Engineer: The target is a Crp/Fnr family transcriptional regulator from Pseudomonas.

Target sequence: MSKADAFTQAGKTAVLQNIHGTMQFLQKFPPFNQMENAHLAYLVEQCQLRFYAADESIIKPDDGPVEHFYIVKQGRVVGERPHSAKRGTETTFEITTGECFPLAALLGERATRTEHLAAEDTFCLQLNKQAFIKLFALSTTFRDFALRGVSSLLDQVNQQVQQRAAETLGTQYSLNTPPGGGGPG

Starting minibinder: MSKFSSEYFEYKEEAEEAYKELKKLRPSIEDQLEFVKAFLNLAEKYLDNGKKFTKEDFLKLLKELKE

A model of the two together, with the target as the first chain:
Amino acid sequence: MSKADAFTQAGKTAVLQNIHGTMQFLQKFPPFNQMENAHLAYLVEQCQLRFYAADESIIKPDDGPVEHFYIVKQGRVVGERPHSAKRGTETTFEITTGECFPLAALLGERATRTEHLAAEDTFCLQLNKQAFIKLFALSTTFRDFALRGVSSLLDQVNQQVQQRAAETLGTQYSLNTPPGGGGPG
Amino acid sequence: MSKFSSEYFEYKEEAEEAYKELKKLRPSIEDQLEFVKAFLNLAEKYLDNGKKFTKEDFLKLLKELKE
């Protein structure tokens, strides 16, 4: 207790306070609130807070295979098809507080199919791929969450096939039925 | 716009069954990650060709990577 404070300078104290705040945030949301404290602490220690202004791109398909995992702390992330003539015309999913991305692309070691961008000023917790894989190995709770996410893609892929078929028929009706991206909020 | 709850319920149950089979057939963490990569590659091809990716396709892929 007092020994830990002896090694803490003002900057190191700020880092410890960020860890506590981040842990308190994650404990509001599954699967993080179901993880063992040691595994959640590892996640918190390895992540970095990132800010993205409205309309700023977070991930583009042209970036190649994804190298980071993101958890939305505040704000909103949307997926858009690449090469859209105007932003906002082909939104495919929305991701908000406590939800994460891009789980499938990261596990699959591939690029995303859609651009992920901030729909408003957004803060994300960012975890690099190596730390994500270690967390996957350490935490049964986190691993089960991720595998359920992969299996749910059976449903999402089929919904995208149906949406593309509707678009091919040339209708102007919007079929807004996509579930939220990432995990449950 | 709402969907029939029975259709939504069946897709959710198929995803859960697929998840259980994945854990059963691939208990190794390394095998799970290898399967996810193969699954996403194949699902992308199905999507690009306008084809549904069924639970049977999922299970077939699980068995093909079993060696």

Analyst: Every structure and binding effect here is predicted by computation, and none is measured.

Engineer: What does the binder edit p.Lys52Asn do?

Analyst: Predicted affinity holds steady. Lys52, in the loop after helix 2, rests against the target's Asn158, and asparagine does the same despite a shift in pose. Lysine's length and charge seem dispensable here, and the starting design remains the running best.

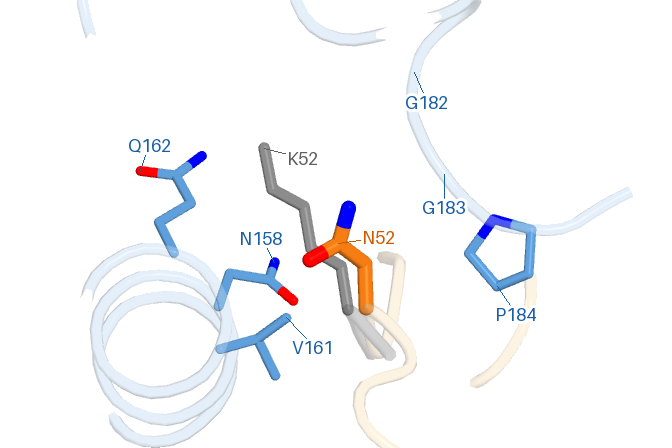
The site of p.Lys52Asn, with the old side chain gray, the new one orange, and target residues including Asn158, Val161 and Gln162 blue. Here and below, any dashes link polar atoms that lie close in one sampled model; some don't hold up in repeat predictions, and the text doesn't count them.

Engineer: And p.Leu40Trp, in helix 2?

Analyst: That mutant ranks worse. Leucine nestles against the target's Ala104 and Arg110, whereas tryptophan leaves no reliable binding pose. The bulky indole probably doesn't fit, though there are no trustworthy new contacts to confirm that.

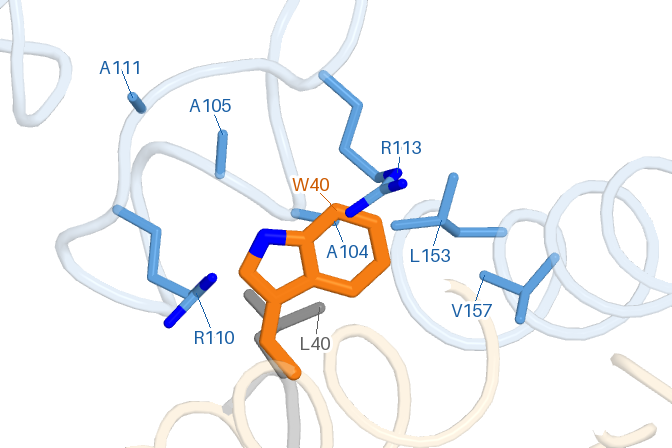
The p.Leu40Trp edit with target residues including Ala104, Arg110 and Leu153.

Engineer: How does p.Lys51Arg fare?

Analyst: It ranks about level with the running best and isn't kept. The pose moves, but either side chain at this loop position only grazes the target's Val161. Exchanging positive residues at the fringe plausibly matters little.

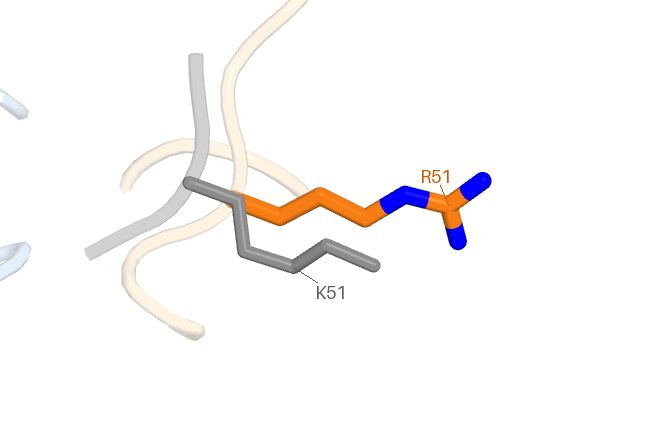
The p.Lys51Arg edit, with no target residue near enough to draw.

Engineer: What about p.Ala15Leu, in helix 1?

Analyst: Predicted affinity falls. Alanine lightly brushes the target's Ser151, Ser152 and Leu154, and with leucine the complex has no dependable pose. I infer that the helix lies too close to the target here for a larger side chain.

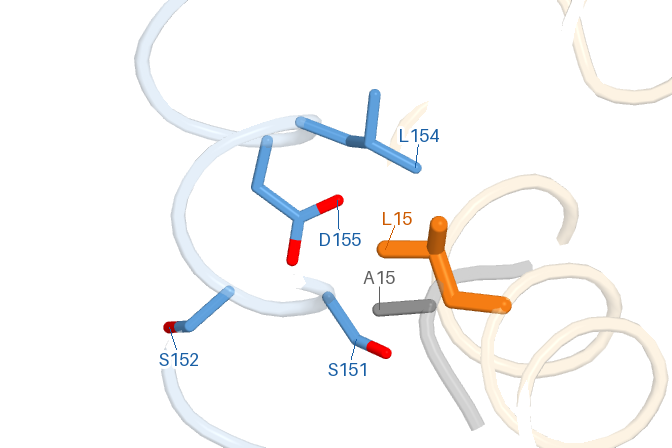
The p.Ala15Leu edit beside the target's Ser151, Ser152, Leu154 and Asp155.

Engineer: What happens with p.Lys12Gly, in the loop before helix 1?

Analyst: Predicted affinity increases, and this mutant becomes the running best. Lysine has no consistent contact, but glycine's backbone hydrogen-bonds to the target's Asp155. In the shifted pose, the binder's Tyr11 also settles against Arg148 and Ser152, while its Leu40 loses contact with Arg110. Glycine allows backbone angles that other residues resist, which may let this loop approach the target.

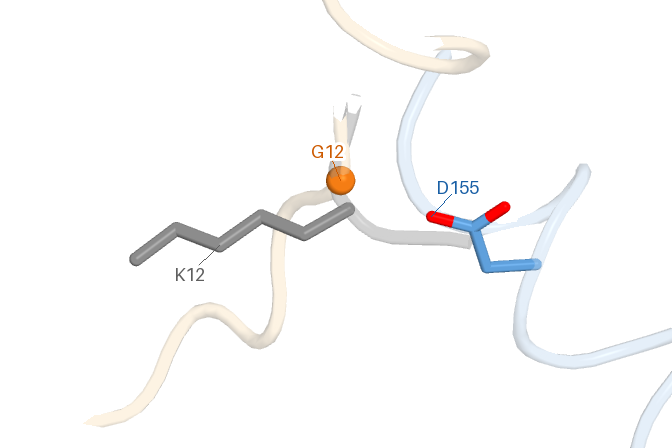
The p.Lys12Gly edit beside the target's Asp155.

Engineer: With Gly12 in place, what does p.Gly50Val do?

Analyst: It makes a poorer predicted binder. Gly50, in the loop after helix 2, only skims the target's Val161. Valine lies against Arg164 and Ala165, and the altered pose returns the binder's Leu40 to Arg110. Those added contacts don't explain the decline. The loop may need a backbone shape that suits glycine.

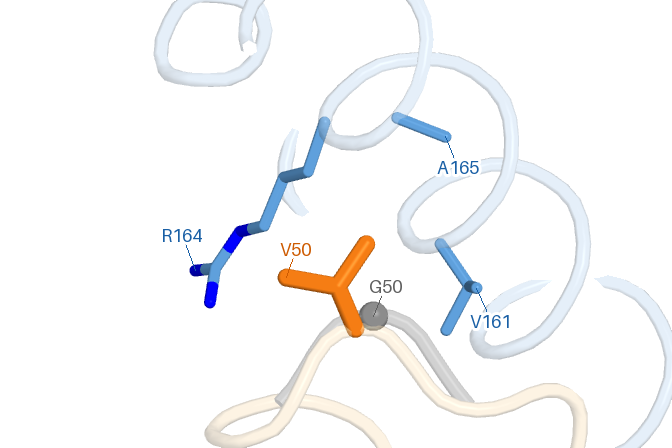
The p.Gly50Val edit with the target's Val161, Arg164 and Ala165.

Engineer: How about p.Lys52His?

Analyst: Predicted affinity is essentially unchanged, so Lys52 stays. In the running best, lysine makes only glancing contact with the target's Asn158, Val161 and Gln162. Histidine sits more firmly on Val161, and the binder's Leu40 regains Arg110 as the pose shifts. With asparagine also neutral, this position looks tolerant of different polar side chains.

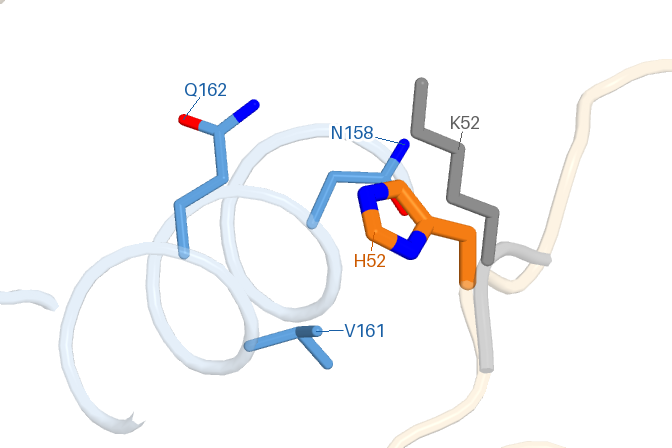
The p.Lys52His edit with the target's Asn158, Val161 and Gln162.

Engineer: And next door, p.Phe53Trp?

Analyst: Predicted affinity decreases. Both residues lean on the target's Leu154 and hydrogen-bond through their backbone to Asn158. But the pose changes, parting the binder's Phe39 from Leu153 and its Phe58 from Leu154. The larger ring seems to keep its own contacts at the expense of nearby hydrophobic packing.

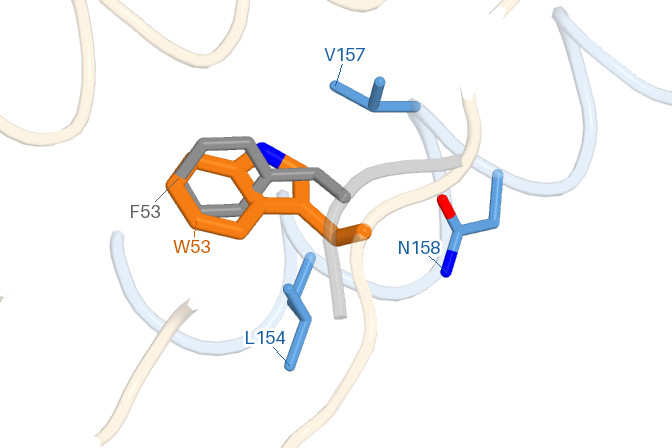
The p.Phe53Trp edit with the target's Leu154, Val157 and Asn158.

Engineer: What comes of p.Ala18His, in helix 1?

Analyst: The mutant ranks worse than the running best. Alanine scarcely reaches the target's Ser151 and Leu154, while histidine presses against both. The binder repositions, bringing its Ala15 onto Ser152 and breaking Gly12's hydrogen bond to Asp155. The ring may crowd a closely fitting helix face.

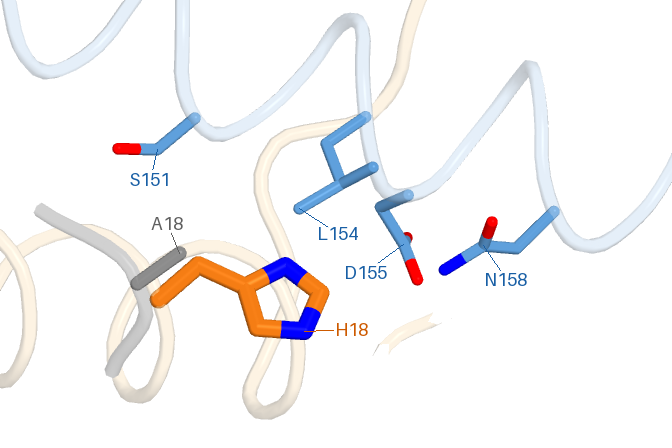
The p.Ala18His edit with the target's Ser151, Leu154, Asp155 and Asn158.

Engineer: What does p.Phe9Pro do in the N-terminal loop?

Analyst: Its ranking hardly moves, and it isn't carried forward. Phenylalanine contacts the target's Gly149, whereas proline meets Asp155 and Gln156. Again the binder's Ala15 gains Ser152 and Gly12 loses its bond to Asp155. Either the new contacts compensate, or that bond alone isn't decisive.

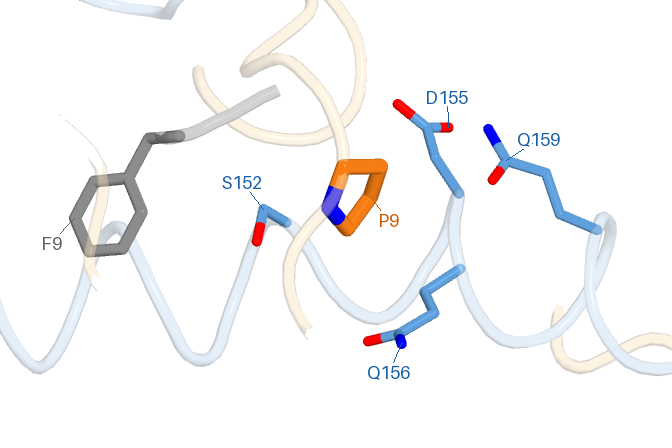
The p.Phe9Pro edit, with the old binder overlaid on the new pose, near the target's Ser152, Asp155, Gln156 and Gln159.

Engineer: And p.Ser6Ile, in the same loop?

Analyst: Predicted affinity stays about the same, so Ser6 remains. Serine just brushes the target's Glu99 and Cys100, and isoleucine finds no lasting partner. With the change in pose, the binder's Glu7 picks up Phe93 and its Leu33 lets go of Ile133, perhaps an even trade.

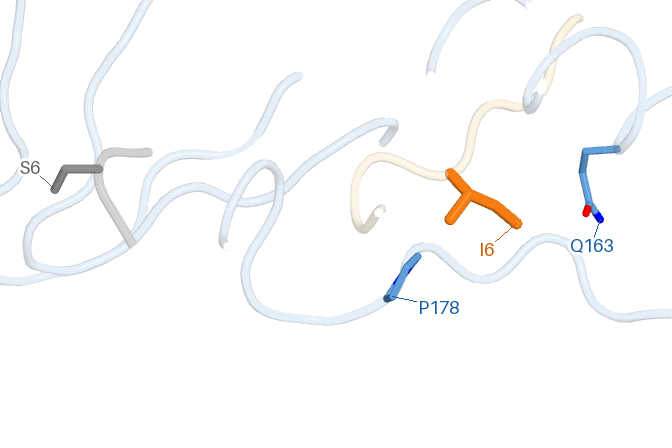
The p.Ser6Ile edit, with the old binder overlaid on the new pose, alongside the target's Gln163 and Pro178.

Engineer: What about p.Gly50Ala?

Analyst: This one is a poorer predicted binder. The pose shifts, yet alanine grazes the target's Val161 just as glycine does, so the contacts offer no explanation. Since both a methyl group and valine's branched side chain are unfavorable, the loop probably relies on glycine's backbone freedom.

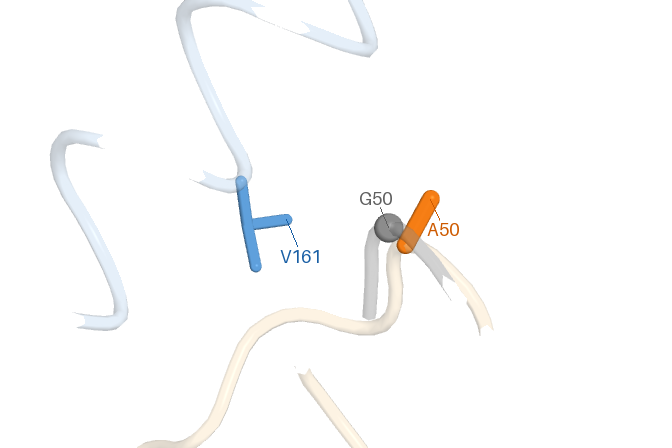
The p.Gly50Ala edit beside the target's Val161.

Engineer: How does p.Leu47Tyr, in helix 2, turn out?

Analyst: Predicted affinity rises sharply, making this the running best, with Gly12 and Tyr47 together. Leucine lies against the target's Gln160, while tyrosine lies against Gln162 and Gln163. A broad ring with a polar tip plausibly suits those amide side chains. The pose also rearranges: the binder's Phe9 reaches Ala165, and the backbones of its Glu10 and Ala15 hydrogen-bond to Gln156 and Ser151, respectively. Much of the gain may come from that wider fit.

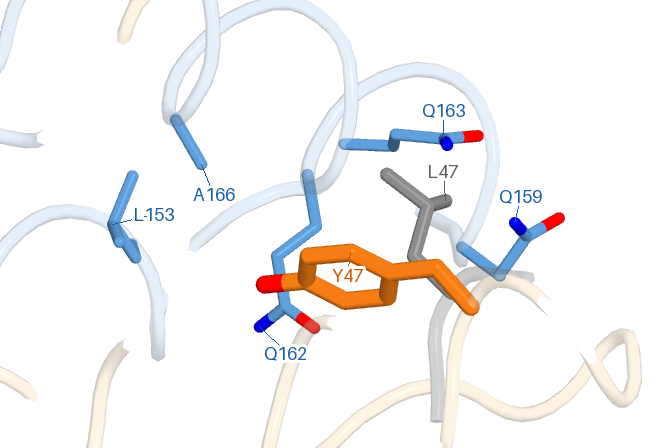
The p.Leu47Tyr edit, with the old binder overlaid on the new pose, among target residues including Gln159, Gln162 and Gln163.

Engineer: What does p.Ser6Ile do on this background?

Analyst: Now the mutant ranks far worse. Neither serine nor isoleucine holds a stable target contact, but the pose moves. The binder's Tyr47 gains Arg113 and its Phe53 gains Leu154, while its Phe9 leaves Ala165 and the backbone bonds from Glu10 to Gln156 and Ala15 to Asp155 disappear. The edit is neutral with Leu47, so it probably disturbs a loop arrangement specific to the Tyr47 design.

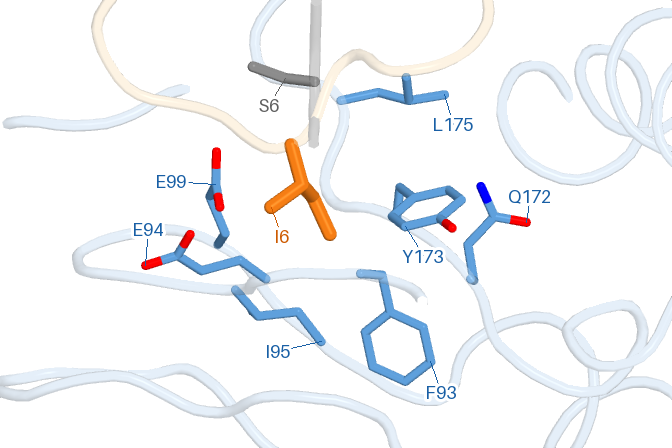
The p.Ser6Ile edit with target residues including Phe93, Glu99 and Tyr173.

Engineer: And p.Lys3Asp, near the N-terminus?

Analyst: Predicted affinity falls steeply. Lysine has no regular partner, whereas aspartate sits against the target's Arg113 and Thr114, forming a salt bridge with the former and a hydrogen bond to the latter's backbone. In this different pose, the binder's Met1 and Tyr47 meet Val157, and its Phe4 meets Leu153. However, its Phe9 loses Ala165, and the backbone bonds from Glu10 to Gln156 and Ala15 to Ser151 break. The new charge pair appears to draw the loop out of a more favorable arrangement.

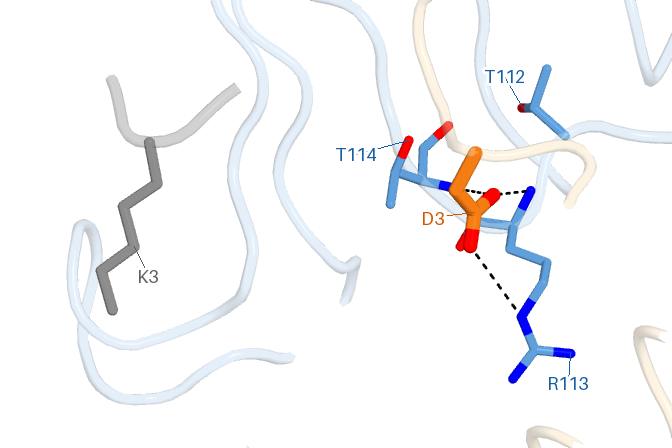
The p.Lys3Asp edit, with the old binder overlaid on the new pose, near the target's Thr112, Arg113 and Thr114.

Engineer: Which design comes out best overall?

Analyst: The one carrying p.Lys12Gly and p.Leu47Tyr. It ranks far better than the start, and its interface is predicted with confidence.

Final sequence: MSKFSSEYFEYGEEAEEAYKELKKLRPSIEDQLEFVKAFLNLAEKYYDNGKKFTKEDFLKLLKELKE

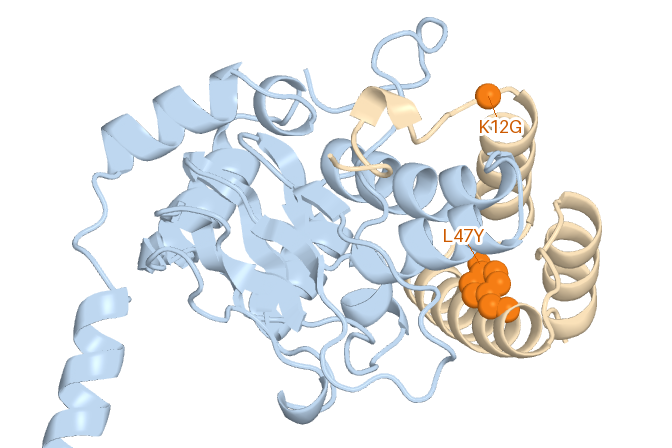
The final complex, with the target pale blue, the binder pale orange, and the side chains changed by p.Lys12Gly and p.Leu47Tyr as orange spheres.

Engineer: So what does this target want from a binder?

Analyst: The predictions favor a hydrophobic face bordered by complementary charges. The binder's Ile29 and Leu33 cover the target's Phe136, its Val36 and Leu40 cover Leu107 and Val150, and its Phe39 and Phe58 meet Leu154. Its Tyr19 lies on Leu147 and hydrogen-bonds to Asp144. Salt bridges run from the binder's Glu16 to Arg148, Lys23 to Asp144, Lys37 to Glu109, and both Glu44 and Asp48 to Arg113. Of these binder positions, only 40 is probed by an edit.

The mutants point to tyrosine at binder position 47, glycine at 12 and 50, and small residues at 15 and 18, while 51 and 52 tolerate the polar replacements tried. The predictions argue against tryptophan at 40 or 53 and, with Tyr47 present, against isoleucine at 6 or aspartate at 3. They favor keeping the N-terminal loop and helix 1 hydrogen-bonded to the target's Ser151, Asp155 and Gln156 over adding a contact that displaces them.